Side-chain replacements in a minibinder against a carrier domain-containing protein

The starting design is a 67-residue minibinder that lays its strands and connecting loops across helices, loops and strands of its target, a carrier domain-containing protein. All structures and effects on binding described here are inferred by computation, not measured.

Target sequence, possibly one domain of the protein: MAVIDFARTSFPDDAAWHLQISGGLDSATMGSLLLLVNERNSATAGAFQKASKPGPVDRIVLSAVYADAARIMVEHALNQDDFTEDTDFPEGSLGATLLNLVEQLFPGQSITDIRLRRQQSPALFASDLQAAVKIFKV

Starting binder: MKLKELKSYSSESKGKKYLMPFDFKDEDHGLAFFAEYDEETKKYVFHFFDQSIKELTEEEVEEALSR

Modelled complex:
Amino acid sequence: MAVIDFARTSFPDDAAWHLQISGGLDSATMGSLLLLVNERNSATAGAFQKASKPGPVDRIVLSAVYADAARIMVEHALNQDDFTEDTDFPEGSLGATLLNLVEQLFPGQSITDIRLRRQQSPALFASDLQAAVKIFKV
Amino acid sequence: MKLKELKSYSSESKGKKYLMPFDFKDEDHGLAFFAEYDEETKKYVFHFFDQSIKELTEEEVEEALSR
Repeated sequence: MAVIDFARTSFPDDAAWHLQISGGLDSATMGSLLLLVNERNSATAGAFQKASKPGPVDRIVLSAVYADAARIMVEHALNQDDFTEDTDFPEGSLGATLLNLVEQLFPGQSITDIRLRRQQSPALFASDLQAAVKIFKV
Repeated sequence: MKLKELKSYSSESKGKKYLMPFDFKDEDHGLAFFAEYDEETKKYVFHFFDQSIKELTEEEVEEALSR
């Protein structure tokens, strides 16, 4: 994670955060995911500054970040043609991490069924993600 | 993965060090999102996608990573 001024980047100046995902599904997870936080968003930057002892508002802000990060990771996984339940991802790979996340958020559901649900009911799929991450249940 | 290797992926911003332990999994809470080392308590404060927070000693982190 890095706290930076988005005005010095190609990101929108008023975006609060950006989850950067790079590399393929066989790439190491630890080098593939980076959360960027806009230092000009005092609520978000302040919540991460206080993350070891967050107040009530900080927990709400962090909950929103966690929910959005989970959504971005799930969307990324479902957009990869080689993301299937039959794929043997290397241990510590991005693909293994994304599969673990999807199984945690949608227990007992096949990736094929999850893709179909997302395609047919995108608004409901967004609500499913909010429930799965227990958004704001802090 | 070992704690030394996890620490090599640490980042620093505004004088605080952060870990992005996305492949760290807790038996009760699932995947971690990020962690911060608290110098006062000498513990890692882990934040999970299920909204939970868990404090872990360095030894507890090393044990979890060795599984």

Binder Phe33, Phe34 and Phe49 cover a largely nonpolar helical surface around target Tyr66, Ala69 and Ala70. Binder Phe22 reaches target Thr29, while binder Glu36, His47 and Gln51 supply hydrogen bonds. Each mutant is compared with the parent, meaning the best design so far, and every replacement is in the binder.

1. What does M1R do at the binder's amino terminus? Result: The mutant ranks level with the parent and is not kept. Binder Met1 rests against target Met30, whereas arginine finds no lasting partner, which suggests that this terminal contact matters little.

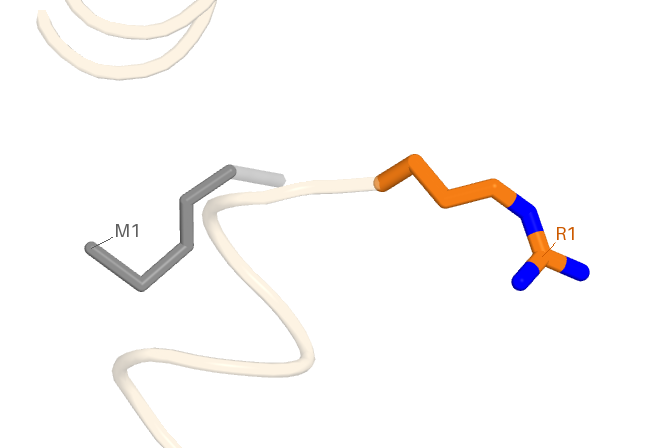
M1R, with the old binder laid onto the new pose and no target residue near enough to draw; close-ups show old side chains in gray, new ones in orange and target residues in blue. Throughout, dashed lines are the polar contacts of just the one model drawn; only those that persist from model to model count as bonds in the text.

2. How does M20F fare in the second strand? Result: It is predicted to be harmless, and the parent stays. Methionine and phenylalanine both lie against target Met1, so the ring appears simply to repeat an existing nonpolar contact.

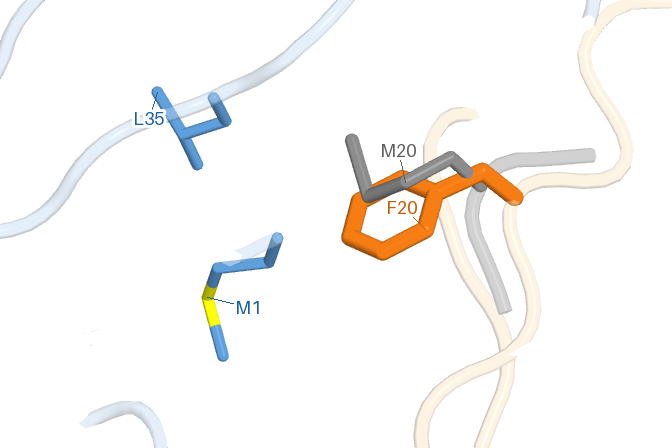
M20F beside target Met1 and Leu35.

3. What follows from the loop replacements F22I and F49H? Result: The pair ranks worse and is dropped. Binder Ile22 still meets target Thr29 and Leu33 but trades Met73 for Thr97. Binder Phe49 sits snugly against target Ala69, Ala70, Met73 and Leu101, a patch that histidine only grazes. Binder His47 also loses its hydrogen bond to the backbone of target Ala51. A smaller, polar ring may suit the greasy patch poorly, although this mutant cannot separate the replacements.

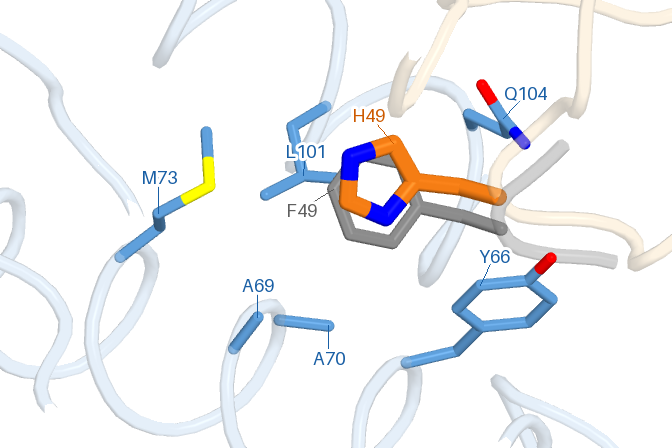
F49H among target Tyr66, Ala69, Ala70, Met73, Leu101 and Gln104.

4. What is the effect of H47I in the fourth strand? Result: The mutant scores below the parent and is set aside. Binder His47 touches target Ala51 and Tyr66, hydrogen bonding to the backbone of the former and the side chain of the latter. Isoleucine preserves the packing, but its side chain cannot form hydrogen bonds, which probably explains the decline.

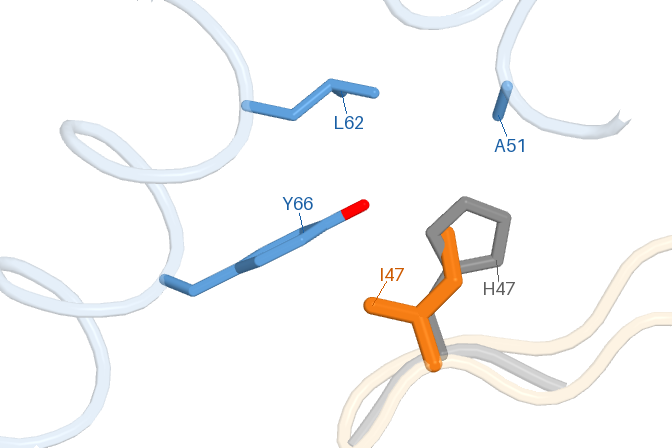
H47I with target Ala51, Leu62 and Tyr66.

5. What happens when F33S in the third strand joins F49V? Result: Together they are predicted to destabilize the complex severely, and neither is kept. In the parent, binder Phe33 covers target Leu35, Val65, Tyr66 and Ala69, next to the patch under binder Phe49. The mutant cannot be placed reliably, so its contacts are unknown. Shrinking both rings plausibly removes much of the buried nonpolar surface, but the share of each is unresolved.

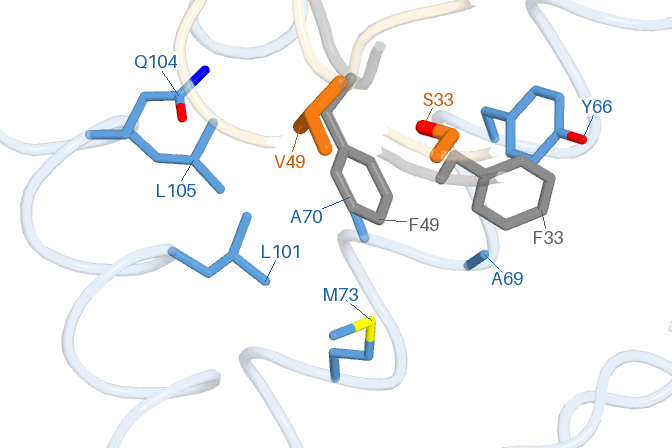
F49V and F33S, with target residues including Tyr66, Ala69, Ala70, Met73 and Leu101.

6. How does the charge reversal E36R play out in the third strand? Result: The ranking hardly moves, and glutamate stays. Binder Glu36 hydrogen bonds to the backbone of target Ser52. Arginine bonds to that serine and to the backbone of target Phe48 and Gln49, while binder Lys16 loses its hold on Gln49. The gains and losses may cancel.

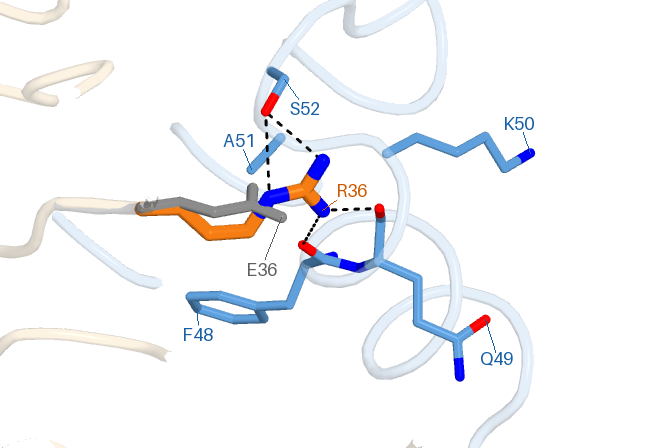
E36R along the target stretch from Phe48 to Ser52.

7. What comes of pairing M20N with F22L? Result: The mutant scores about even with the parent, which remains in place. Binder residue 20 shifts from target Met1 to Met30, and binder Leu22 retains target Thr29 and Leu33 while giving up Met73. This region seems to tolerate smaller side chains.

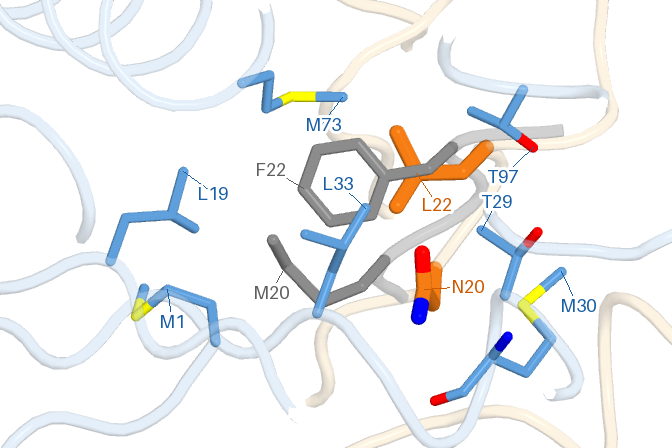
F22L and M20N near target Met1, Thr29, Met30, Leu33 and Met73.

8. What does Q51N do in the fifth strand? Result: It ranks better, and the mutant becomes the parent. Like glutamine, binder Asn51 touches and hydrogen bonds to target Ser63. Its bond to the target backbone moves from Val133 to Lys134, and its packing from Lys134 to Val138. Elsewhere, binder Phe34 gains target Leu62, and target Tyr66 packs against binder Phe49 in place of His47. The shorter amide may let the neighbouring surfaces settle together more comfortably.

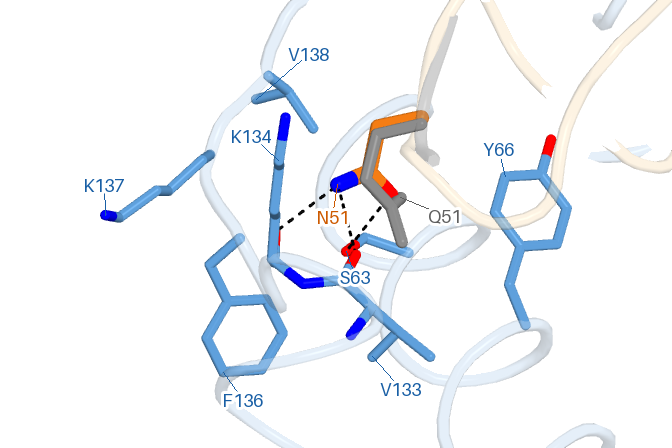
Q51N with target Ser63, Val133, Lys134 and Val138.

9. How do L6K in the first helix and S13Y in the first strand fare together? Result: The pair scores above the parent, and both are carried forward. Binder Tyr13 keeps serine's contact with target Val3, extends to Glu39 and Gln49, and hydrogen bonds to Glu39. Binder Lys6 only brushes target Met30, where leucine packs, and binder Lys7 gains a salt bridge to target Glu91. Binder Lys16 lets go of target Gln49. Tyrosine's reach is an attractive explanation, but neither replacement is tested alone.

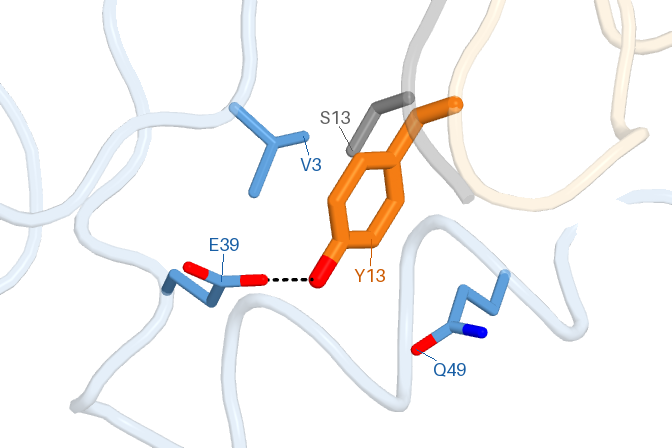
S13Y with target Val3, Glu39 and Gln49.

10. What does M20N do by itself? Result: It is predicted to be neutral and is not adopted. In this parent, binder Met20 leans on target Leu33. Asparagine instead meets target Met1 and hydrogen bonds to its backbone, apparently an even exchange.

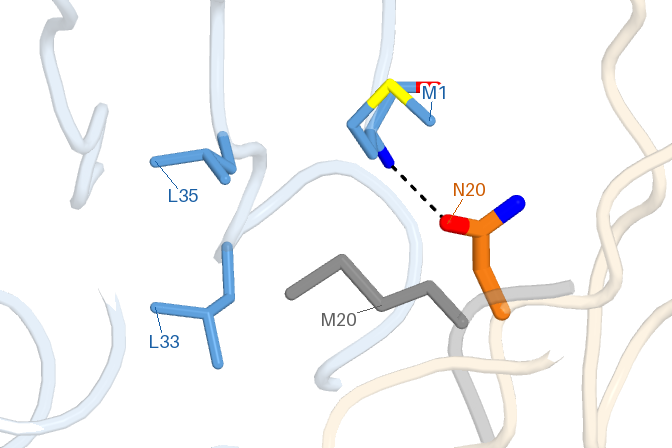
M20N near target Met1, Leu33 and Leu35.

11. What follows from V45M in the fourth strand with D50A in the adjoining loop? Result: The mutant ranks far worse and is discarded. In the parent, binder Val45 sits against target Ser52, and binder Asp50 skims target Val133, Lys134 and Lys137. No dependable bound arrangement emerges for the mutant, so contacts cannot settle the cause. Methionine might crowd the target loop, or aspartate might be needed to shape the binder's own turn.

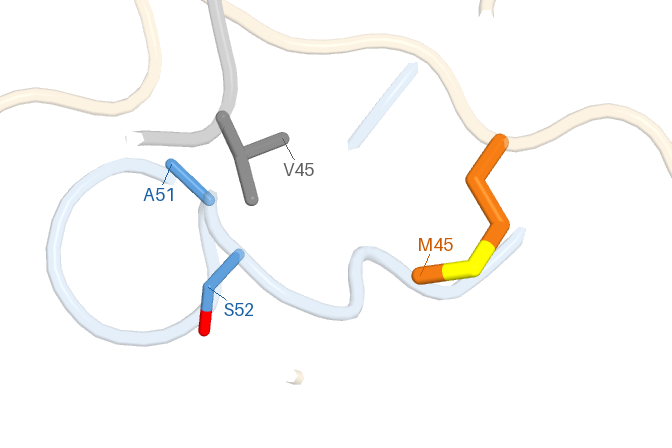
V45M laid onto the parent's pose, beside target Ala51 and Ser52.

12. What happens with D23L in a loop and I53E in the fifth strand? Result: They leave the ranking about unchanged, so the parent stays. Binder Asp23 hydrogen bonds to target Thr97 and Asn100, whereas leucine rests on target Thr29 and Gly92. At binder position 53, packing against target Arg59 becomes a salt bridge. A loss at one site could be masking a gain at the other.

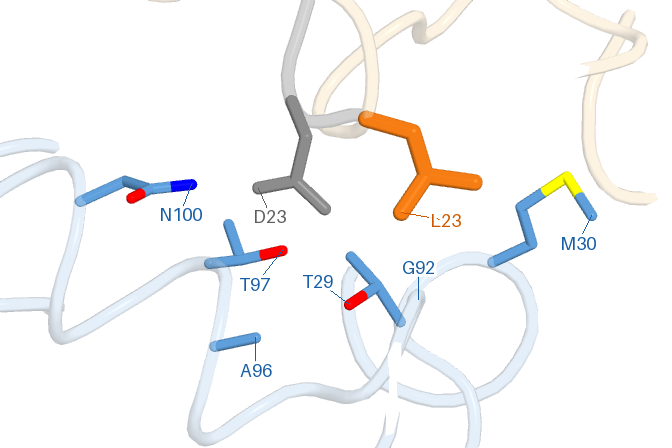
D23L with target Thr29, Met30, Gly92, Thr97 and Asn100.

13. And what does D23L do alone? Result: It is predicted to be harmful and is not kept. The hydrogen bonds to target Thr97 and Asn100 give way to contact with Gly92, and binder Leu31 loses target Asn100. Leucine seems a poor match for this polar spot. Comparison with the previous mutant suggests that I53E compensates there.

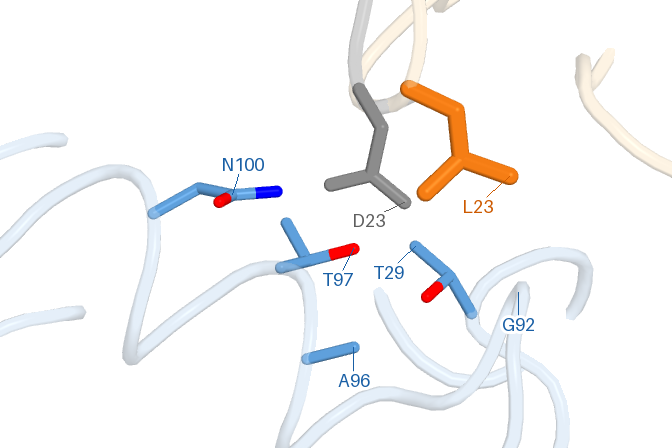
D23L with target Thr29, Gly92, Ala96, Thr97 and Asn100.

14. How does K6M fare alongside D23A? Result: This mutant scores on a par with the parent and is not carried forward. Binder residue 6 remains at the fringe of target Met30. Binder Ala23 lacks aspartate's hydrogen bonds and scarcely reaches target Thr29 and Thr97, while binder Phe22 swaps target Met30 for Met73. Those bonds may therefore be dispensable, with leucine's bulk contributing to its penalty, or K6M may offset their loss.

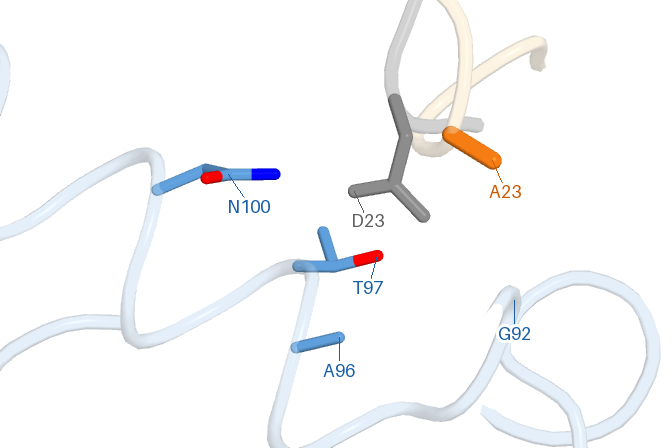
D23A near target Gly92, Ala96, Thr97 and Asn100.

15. What comes of D23H with F48I in the fourth strand? Result: The pair scores far below the parent and is dropped. The modelled placement is too uncertain to give new contacts. Binder Phe48 only grazes target Tyr66 in the parent, so its direct contact explains little. It may support the binder's fold, or histidine may fit badly where binder Asp23 meets target Thr97 and Asn100.

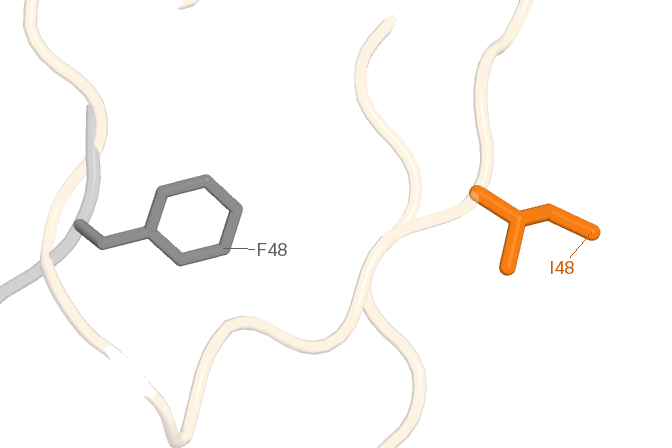
F48I laid onto the parent's pose, with no target residue near enough to draw.

16. What happens when F22I is combined with I53E? Result: The combination is predicted to stabilize the complex and becomes the parent. Binder Ile22 holds on to target Thr29 and Met30 but not Leu33. Binder Glu53 again turns packing against target Arg59 into a salt bridge. Mutants 12 and 13 point to this charge pairing as a likely contributor, although the effect of F22I alone is unknown.

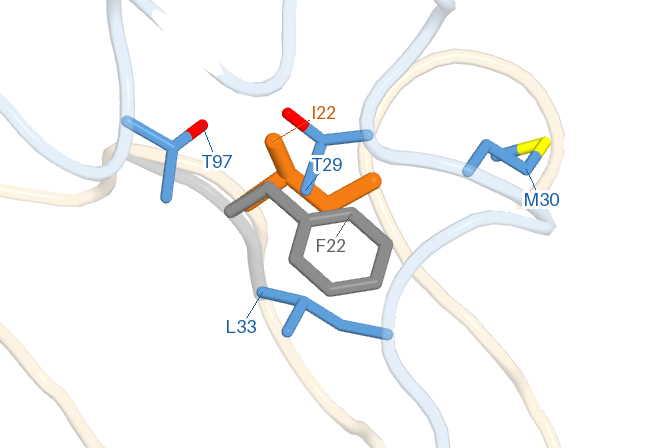
F22I with target Thr29, Met30, Leu33 and Thr97.

17. What does the added hydroxyl of F49Y do? Result: The mutant ranks about the same, and phenylalanine stays. Either ring lies against target Ala70 and Leu101, so the hydroxyl appears to add little to the packing.

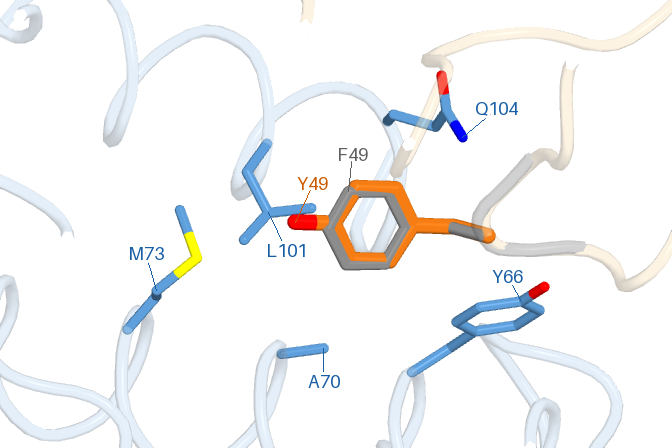
F49Y among target Tyr66, Ala70, Met73, Leu101 and Gln104.

The best design is mutant 16, which carries L6K, S13Y, F22I, Q51N and I53E. It ranks far better than the starting design, and its interface is predicted with confidence.

Final binder: MKLKEKKSYSSEYKGKKYLMPIDFKDEDHGLAFFAEYDEETKKYVFHFFDNSEKELTEEEVEEALSR

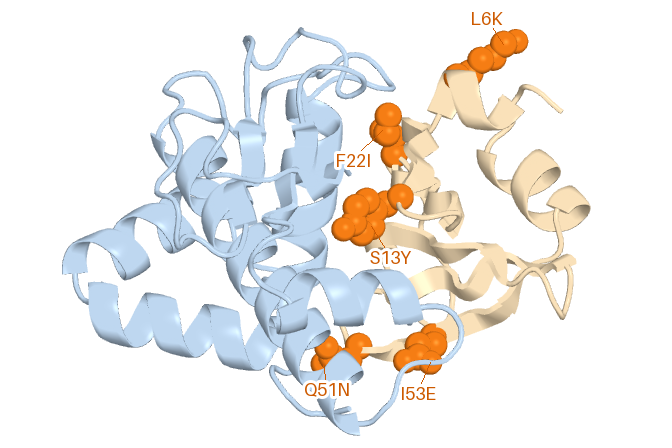
The final complex, with the target in pale blue, the binder in pale orange and side chains that differ from the start as orange spheres.

Against this target, the predictions favor an aromatic centre, with binder Phe33, Phe34 and either phenylalanine or tyrosine at 49 covering the nonpolar helical surface. Around it they favor matched polar groups: binder His47 bonding to target Ala51 and Tyr66, the short amide of binder Asn51 at target Ser63, and probably binder Glu53 opposite target Arg59. Binder Tyr13, reaching target Glu39, is supported only jointly with Lys6. Binder positions 1, 20 and 36 accept the alternatives tried, and position 22 appears to allow several nonpolar shapes.

The predictions disfavor isoleucine at binder position 47 and leucine in place of binder Asp23. They also argue against the pairs that shrink the central rings or put histidine at 49, against V45M with D50A, and against D23H with F48I. Those last pairs suggest caution even with binder residues that make little direct contact with the target.